Mutating a minibinder against an Fe-S oxidoreductase

The target was an Fe-S oxidoreductase from Chlorobiales, or possibly one domain of it. Its site combined helical surfaces with neighboring loops, and mixed nonpolar side chains with polar and charged ones.

Target sequence: MNATYKSCMSNLHICKANCCKNGVWVDAEEAKRIQAEVLKRDSLADLHDKVLWSEEDEDTDYFPTGKGVGTNPQSPEGPCIFLGSDYKCRIYEVRPHFCADYPFMHPLAESTKPVMIDNMFEEDKNCIYHKLLSATLKSIEEEREADAKEAAAKTP

The starting design was a helical minibinder of 90 residues: MISMYEAEKLIEEGTEESFKKLDDGILEYVKEYEKTGDENLLGFIIMILIRAYPAIKESSSFEEAEKKLKEFLKDWKVILRDLKKYEKIL

Backbone model:
């Protein structure tokens, strides 16, 4: 059982898929890929005749193709249409790159760098990846403080 | 620069060539972090480790994953220059 795959899925009762509840932006070419995958899967038949995407938005700095869509047809900031009632992502294996990068935002534009999403609300702290990241950063800071103290003691 | 999505794909591919590409991608982030001090880059490197490295991925619980990651990080004060030493733990 793989902790990375299973730790996210095994913590859905805690995080309640908060990262999916506010929707996600998907590059226009990525949306085409996901649409094709939905049409191939009988388990997603309820989605075959539905509008899956919001209206397009243009942003050449954020989307590699310059255009993106939200994962809720009524509102790009609404709950993701692929979020199941069990909090599971129905397209996890082919999820958008922004979902794979969470809690970081990493636009596919070639010159951009990852930036941690700066709207980390209290509910976002229930994410297993956020917890592990936070614990790791704390450990690094503690080691930096210990090293600085040790170095100062060696430099009379 | 490599995304988390690309990193996961390279791990799934599982060839010597794909691991070399992953290593090069991580090293690019390490070099940029050393040059700029941008903590977002350190955080993203940590997320690649959390998501891609089998030792972390194969943990049976959150507590085990956290312990393994903290053991990795005991050496991170030096590791940010020597990330390749930790490829062998995988």
């Amino acid at each position: 059982m793989n902790a990375t795959y299973k730790s996210c899925m095994s913590n859905l009762h805690i995080c309640k898929a908060n990262c999916c509840k506010n929707g996600v932006w998907v590059d226009a070419e990525e949306a085409k890929r996901i649409q094709a995958e939905v049409l191939k899967r009988d388990s997603l038949a309820d989605l075959h005749d539905k509008v899956l995407w919001s209206e397009e938005d243009e942003d050449t700095d954020y989307f590699p193709t310059g255009k993106g869509v939200g994962t809720n047809p009524q509102s790009p900031e609404g709950p993701c249409i692929f979020l199941g009632s069990d909090y599971k992502c129905r397209i996890y294996e082919v999820r958008p790159h922004f979902c794979a990068d969470y809690p970081f935002m990493h636009p596919l534009a070639e010159s951009t760098k990852p930036v941690m999403i700066d709207n980390m609300f209290e509910e976002d702290k229930n994410c297993i990846y956020h917890k592990l990241l936070s614990a790791t950063l704390k450990s690094i800071e503690e080691e930096r403080e210990a090293d600085a103290k040790e170095a100062a003691a060696k430099t009379p | 620069m490599i995304s988390m999505y690309e990193a996961e794909k390279l791990i799934e591919e599982g060839t010597e060539e794909s691991f070399k590409k992953l290593d090069d991608g991580i090293l690019e982030y390490v070099k940029e972090y050393e040059k700029t001090g941008d903590e977002n880059l350190l955080g993203f490197i940590i997320m690649i480790l959390i998501r891609a490295y089998p030792a972390i991925k194969e943990s049976s619980s959150f507590e085990e994953a956290e312990k393994k990651l903290k053991e990795f990080l005991k050496d991170w004060k030096v590791i940010l220059r020597d990330l390749k030493k930790y490829e062998k733990i995988l």

Every structure and binding outcome here came from a structure prediction model, and none was measured in the laboratory.

Trial 1 combined M4K and K74N. In the binder's first helix, M4 rested against target A100 and D101 and made a backbone hydrogen bond to D101, while the binder's loop residue K74 had no lasting contact. The pair was computed to be unfavorable and was dropped. The model could not place this variant with confidence, so its contacts offered no explanation and neither mutation could be singled out.

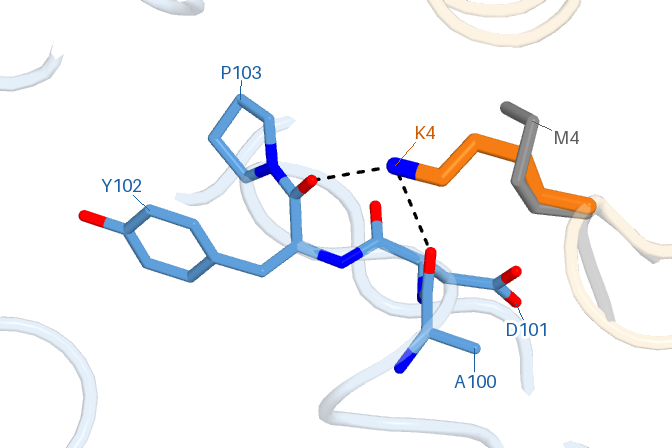
M4K near target A100, D101, Y102 and P103, with the old side chain in gray, the new one in orange and target residues in blue. These views use one predicted model apiece and draw its polar contacts as dashes; some don't hold up in repeat predictions, and the text doesn't count them.

Trial 2 made R51Q in the binder's third helix. The arginine touched target T4 and Y129, hydrogen bonded to the backbone of A100, and lay near the similarly charged R95. By the model, binding was about as likely as before, and the starting design stayed. Glutamine kept the A100 bond and the Y129 contact, which suggested that these did not require a positive charge.

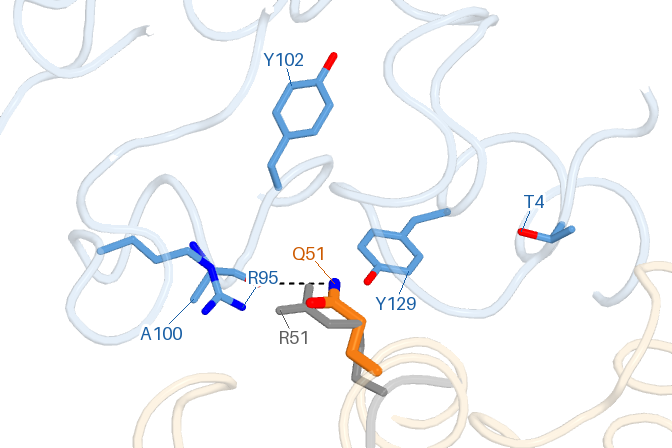
R51Q with target T4, R95, A100, Y102 and Y129.

Trial 3 paired F44Y with K57V, both in the third helix. F44 lay against target F104 and P114, and K57 against target T4. The variant was more likely to bind, by the model, and became the best design so far. Y44 preserved the ring's packing and added hydrogen bonds to target D101 and H106, whereas V57 only grazed target Y5. The new hydroxyl was a plausible source of the gain, although the mutations were not tested separately.

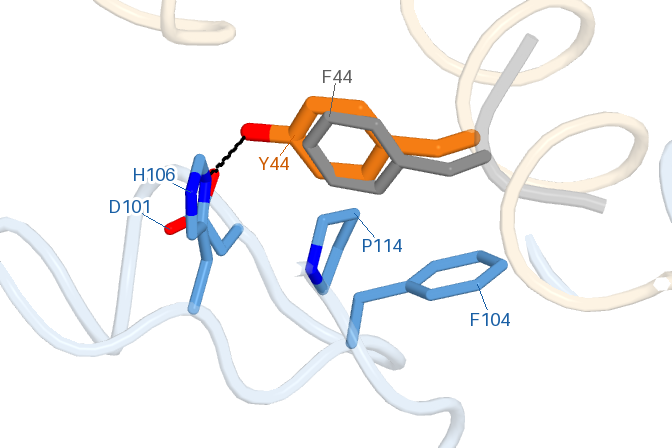
F44Y with target D101, F104, H106 and P114.

Trial 4 introduced G43K and L80K. G43, in the third helix, made only faint contact with target F104 and L133, and L80, in the fifth, had no regular partner on the target. The combination was computed to be favorable, and both mutations were carried forward. K43 lay along target F104, L133 and L137 and formed a salt bridge with E122, while K80 remained unengaged. Lysine's hydrocarbon stem probably filled space that glycine had left empty, which may have outweighed the loss of contacts from binder N40 to target M116 and from binder L69 to target L132.

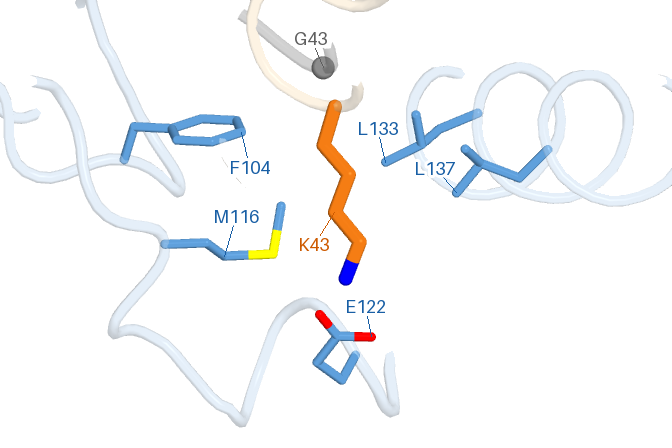
G43K with target F104, E122, L133 and L137.

Trial 5 tested M47V in the third helix, where methionine nestled against target F104, Y129 and L133. The model judged the variant less likely to bind, so M47 stayed. Valine still met F104 and L133 but lost Y129, presumably because it was too short to span the patch.

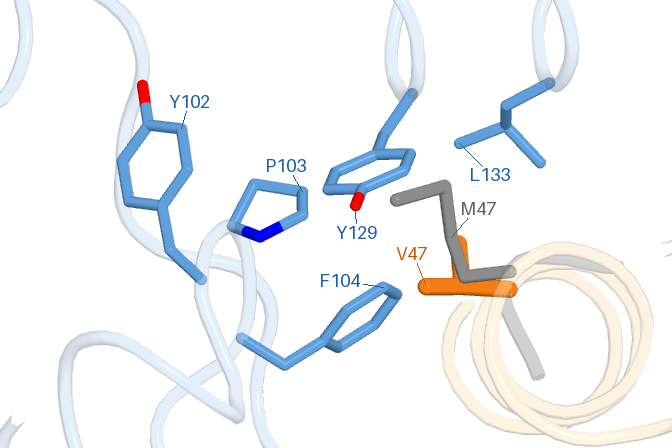
M47V with target P103, F104, Y129 and L133.

Trial 6 tried M47L on the same methionine, with its contacts to target F104, Y129 and L133. This mutation was computed to be unfavorable and was set aside. Leucine reached F104 and Y129 but gave up L133. Each branched replacement had lost a different side of the patch, suggesting that methionine's length and flexibility mattered as well as its nonpolar character.

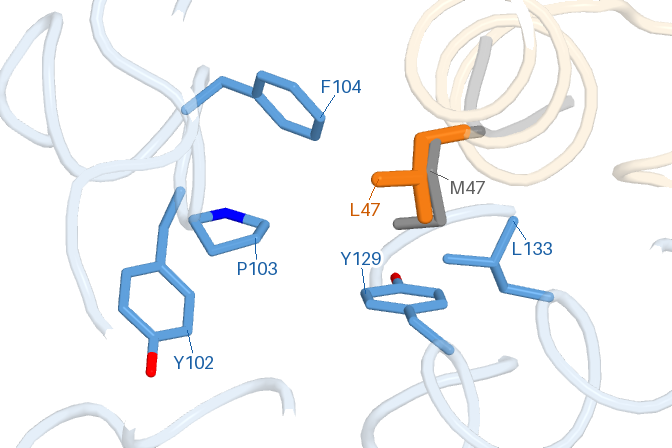
M47L with target P103, F104, Y129 and L133.

Trial 7 combined R51H with K70E. In the best design so far, R51 hydrogen bonded to the backbone of target A100 and Y102 and leaned on Y129, still close to R95. K70, in the fourth helix, touched target S139. Binding became less likely, by the model, and neither mutation was kept. The binder shifted, H51 touched target T4 and Y129 without the backbone bonds, and E70 had no steady contact. Since glutamine had kept the A100 bond and been tolerated, the missing bonds were a possible cause, but K70E could also have contributed.

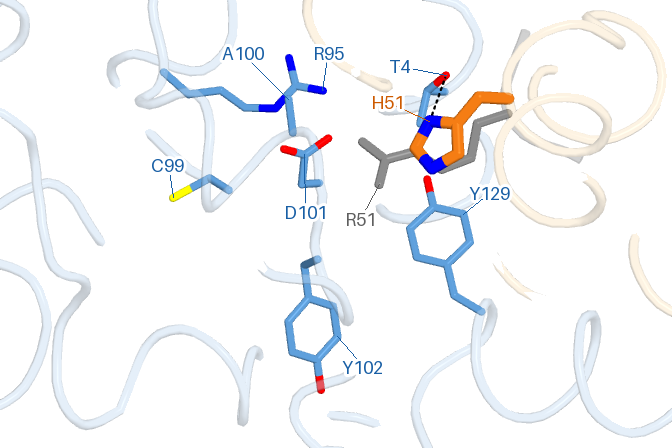
R51H with target T4, R95, A100, Y102 and Y129.

Trial 8 made I46D in the third helix, where isoleucine sat against target L133, T136 and L137. The variant was far less likely to bind, by the model, and was discarded. Aspartate only skimmed those residues and I140. The binder moved, and its L42, K43 and I50 lost contact with target L137, L133 and Y129, respectively. A short, charged side chain probably paid heavily for giving up water beside this largely nonpolar surface.

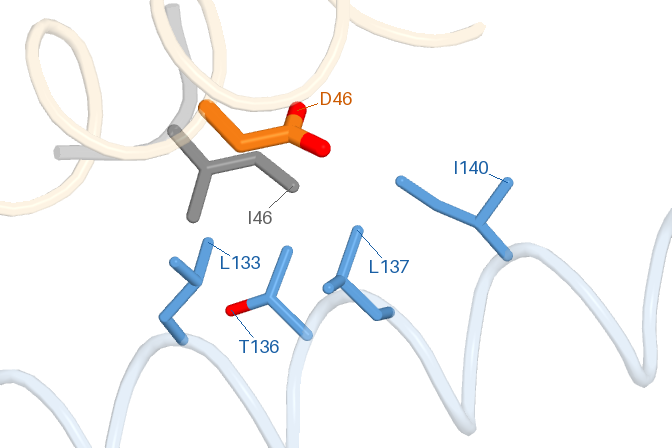
I46D with target L133, T136, L137 and I140.

Trial 9 brought together I2H and I50W. I2, in the binder's opening loop, made a backbone hydrogen bond to target H106, and I50, in the third helix, touched target Y129 and L132. The pair was computed to be roughly neutral and was not adopted. H2 lost its hold on the target, while W50 met target Y5 and L132 and hydrogen bonded to T136. Contacts were traded elsewhere too, so gains and losses may have canceled.

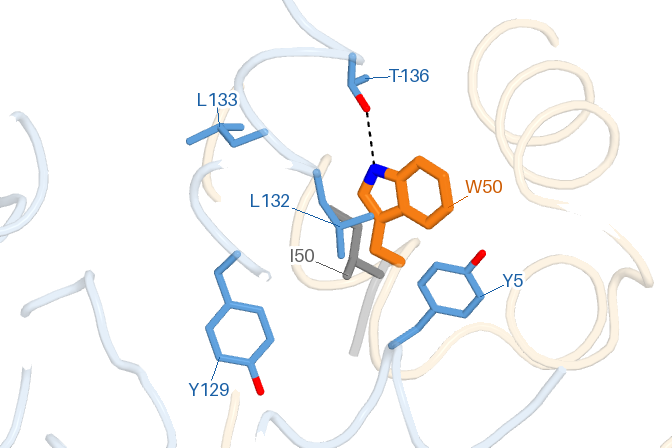
I50W with target Y5, Y129, L132 and T136.

Trial 10 combined Y44F and M47A. Y44 hydrogen bonded to target D101 and touched F104, H106 and P114, while M47 spanned target F104, Y129 and L133. The computed effect was unfavorable, leaving the best design so far unchanged. F44 retained only F104 and P114, and A47 only F104. Removing the hydroxyl and shortening the methionine could each have hurt, in line with earlier trials, but their shares could not be separated.

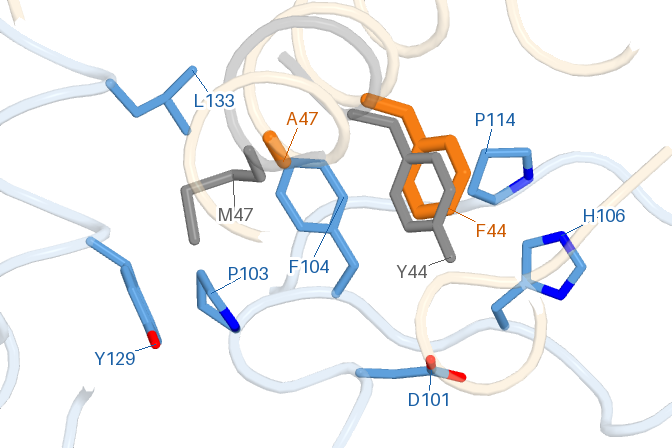
Y44F and M47A with target D101, F104, H106, P114, Y129 and L133.

Trial 11 tested N40L early in the third helix, where asparagine now only brushed target F104, P114, V115 and M116. The predicted likelihood of binding hardly changed, and N40 stayed. Leucine found target I117, but binder V57 lost its contact with target A3. Extra nonpolar surface here apparently offered little net benefit.

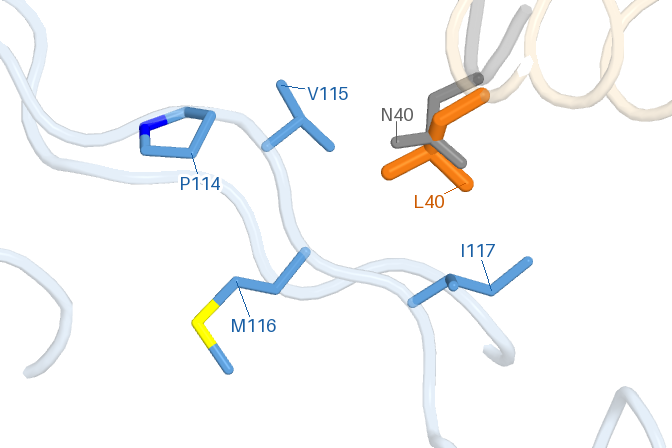
N40L with target P114, V115, M116 and I117.

Trial 12 made L69Y in the fourth helix, where leucine lightly touched target T136. By the model, the variant was less likely to bind, and it was not kept. Tyrosine settled against target L132 and A135, but the binder shifted. Although some new contacts formed, binder Y33 and E39 lost their polar links to target R144, and binder I50 left target Y129. The larger ring may have gained local packing at the expense of the wider fit.

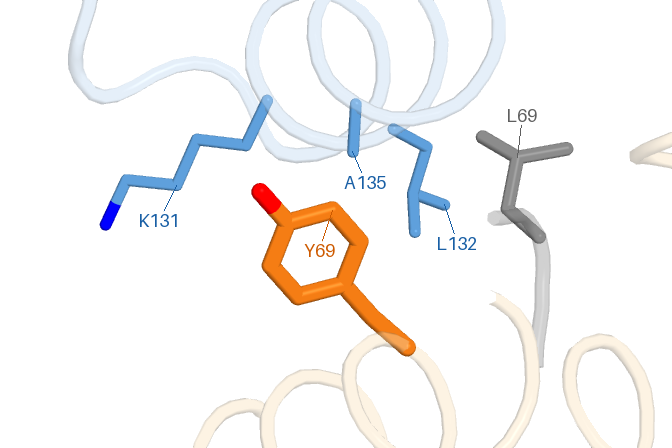
L69Y with target K131, L132 and A135, the old binder overlaid on the new pose.

Trial 13 paired V57L with K74E. V57 touched target A3, and K74 by this stage lay against target E143 and formed a salt bridge with it. The mutations were computed to be unfavorable and were dropped. L57 reached target A3, T4 and S7, while E74 put a negative charge beside E143. Repulsion was a reasonable suspect, though binder K77 picked up a salt bridge to E143 and the effect of V57L was not isolated.

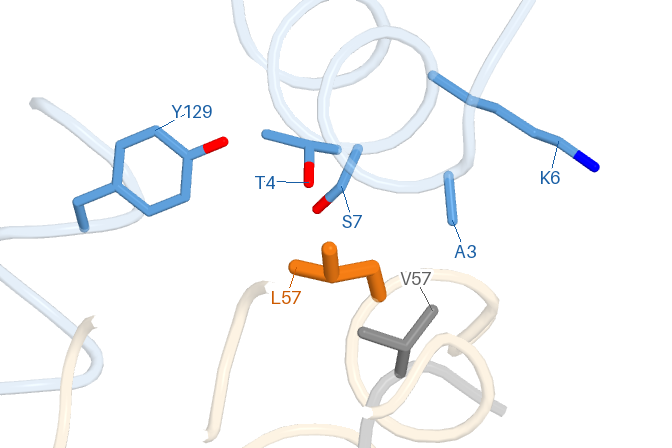
V57L with target A3, T4 and S7.

Trial 14 combined M47V with L83I. M47 contacted target F104, Y129 and L133, whereas L83, in the fifth helix, had no persistent contact. The model found binding less likely, and both original residues stayed. V47 again missed Y129, and I83 did not engage the target. The result resembled that of M47V alone, so the shorter side chain at position 47 was the likely cause.

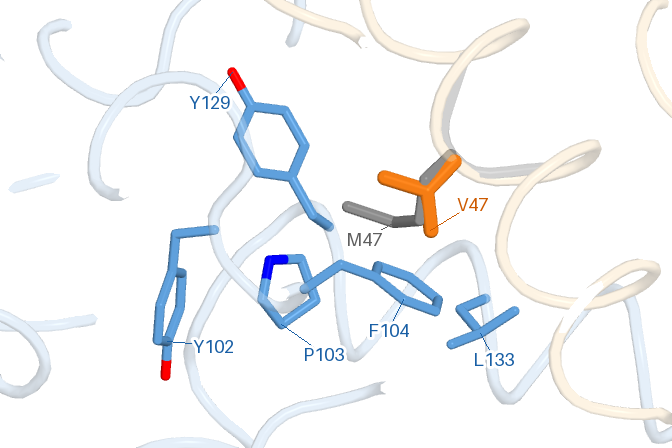
M47V with target Y102, P103, F104, Y129 and L133.

Trial 15 made S61F in the fourth helix, at a serine with no steady target contact. The mutation was computed to be favorable, and this variant became the best design so far. F61 did not engage the target either, but the binder repositioned. Its D75 gained contact with target I140 and a salt bridge to R144, while its E39 lost one to R144. Binder M4 exchanged target F104 for A100, and binder L42 left target L137. The benefit was presumably indirect, and the contacts did not reveal why the binder moved.

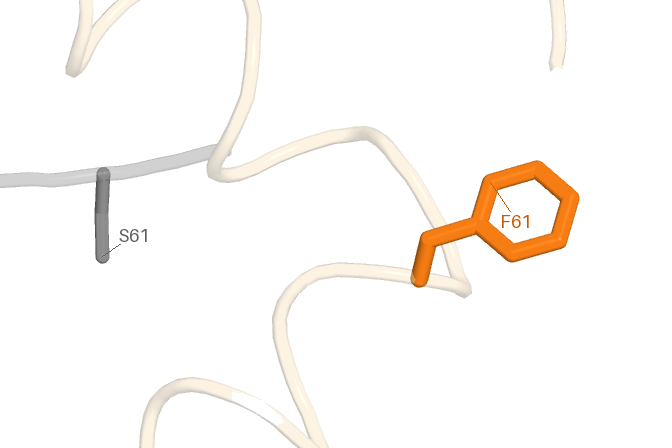
S61F with the old binder overlaid on the new pose and no target residue near enough to draw.

Trial 16 introduced E39D and V78I. E39, in the third helix, now scarcely reached target R144, while V78, in the fifth, rested on target S139, I140 and E143. Binding was about equally likely, by the model, and the pair was not retained. D39 had no lasting contact, and I78 kept valine's partners. Both changes preserved side-chain chemistry, which probably explained the lack of effect.

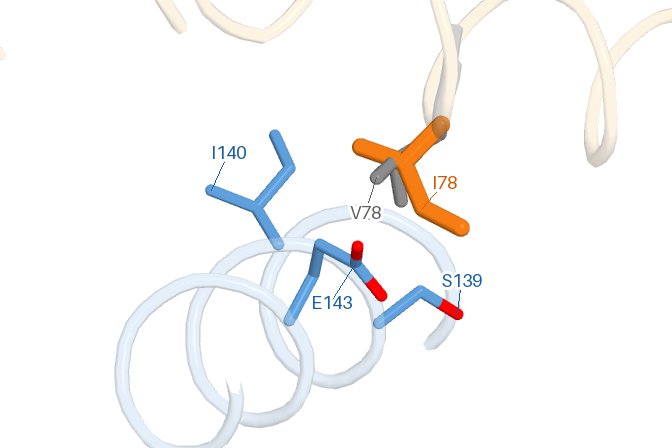
V78I with target S139, I140 and E143.

Trial 17 tested S59G in a binder loop, where serine had no regular target partner. The computed effect was essentially neutral, and S59 stayed. Glycine made no steady contact either, consistent with a position that contributed little to the interface.

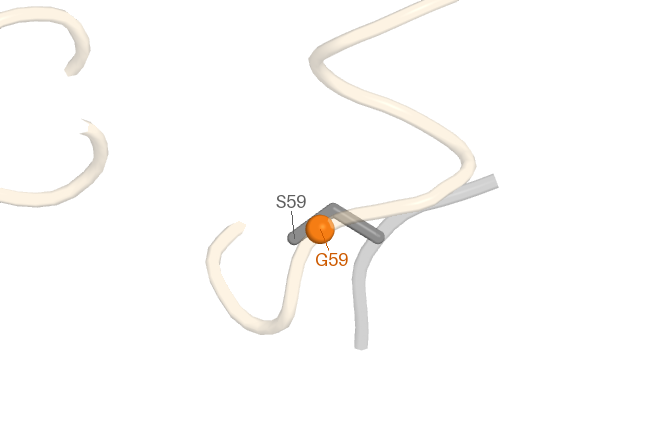
S59G, with no target residue near enough to draw.

The best design overall came from trial 15 and carried G43K, F44Y, K57V, S61F and L80K. By the model, it was far more likely to bind than the starting design, and its interface was predicted with confidence.

Final sequence: MISMYEAEKLIEEGTEESFKKLDDGILEYVKEYEKTGDENLLKYIIMILIRAYPAIVESSFFEEAEKKLKEFLKDWKVIKRDLKKYEKIL

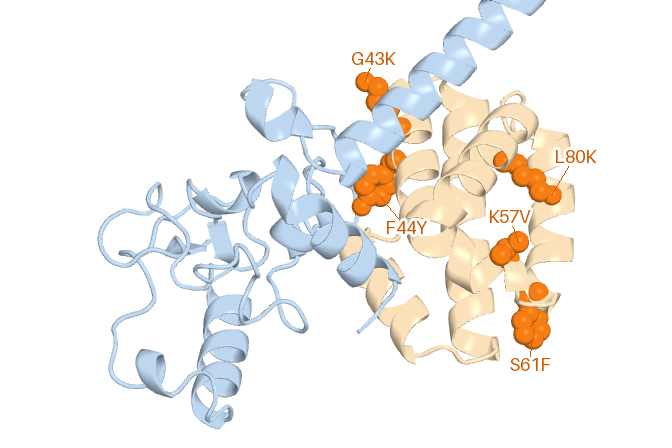
The whole final complex, with the target in pale blue, the binder in pale orange and side chains that differ from the start as orange spheres.

Taken together, the predictions favored a binder whose third helix covered the target's nonpolar patch around F104, Y129, L132, L133 and L137. Binder position 46 suited a nonpolar side chain, and position 47 suited long, flexible methionine, with I50 packing alongside. Lysine at 43 supplied further packing, although its salt bridge to target E122 was absent from the final interface. Tyrosine at 44 combined ring contacts with a hydrogen bond to target D101. Both arrived in paired mutations, so their individual value remained an inference. At binder position 51, the predictions accepted arginine or glutamine, each able to hydrogen bond to the target backbone.

Around this core, the favored design placed binder M4 against target A100 and D101, and laid its fifth helix along the target helix from L132 to E143. Its acidic E8, E32 and D75 paired with target R95, K113 and R144, respectively. The predictions argued most strongly against aspartate at binder position 46, and also against shorter or branched side chains at 47 and tyrosine at 69. More tentatively, because the evidence came from paired mutations, they disfavored lysine at 4, histidine at 51 and a negative charge facing target E143.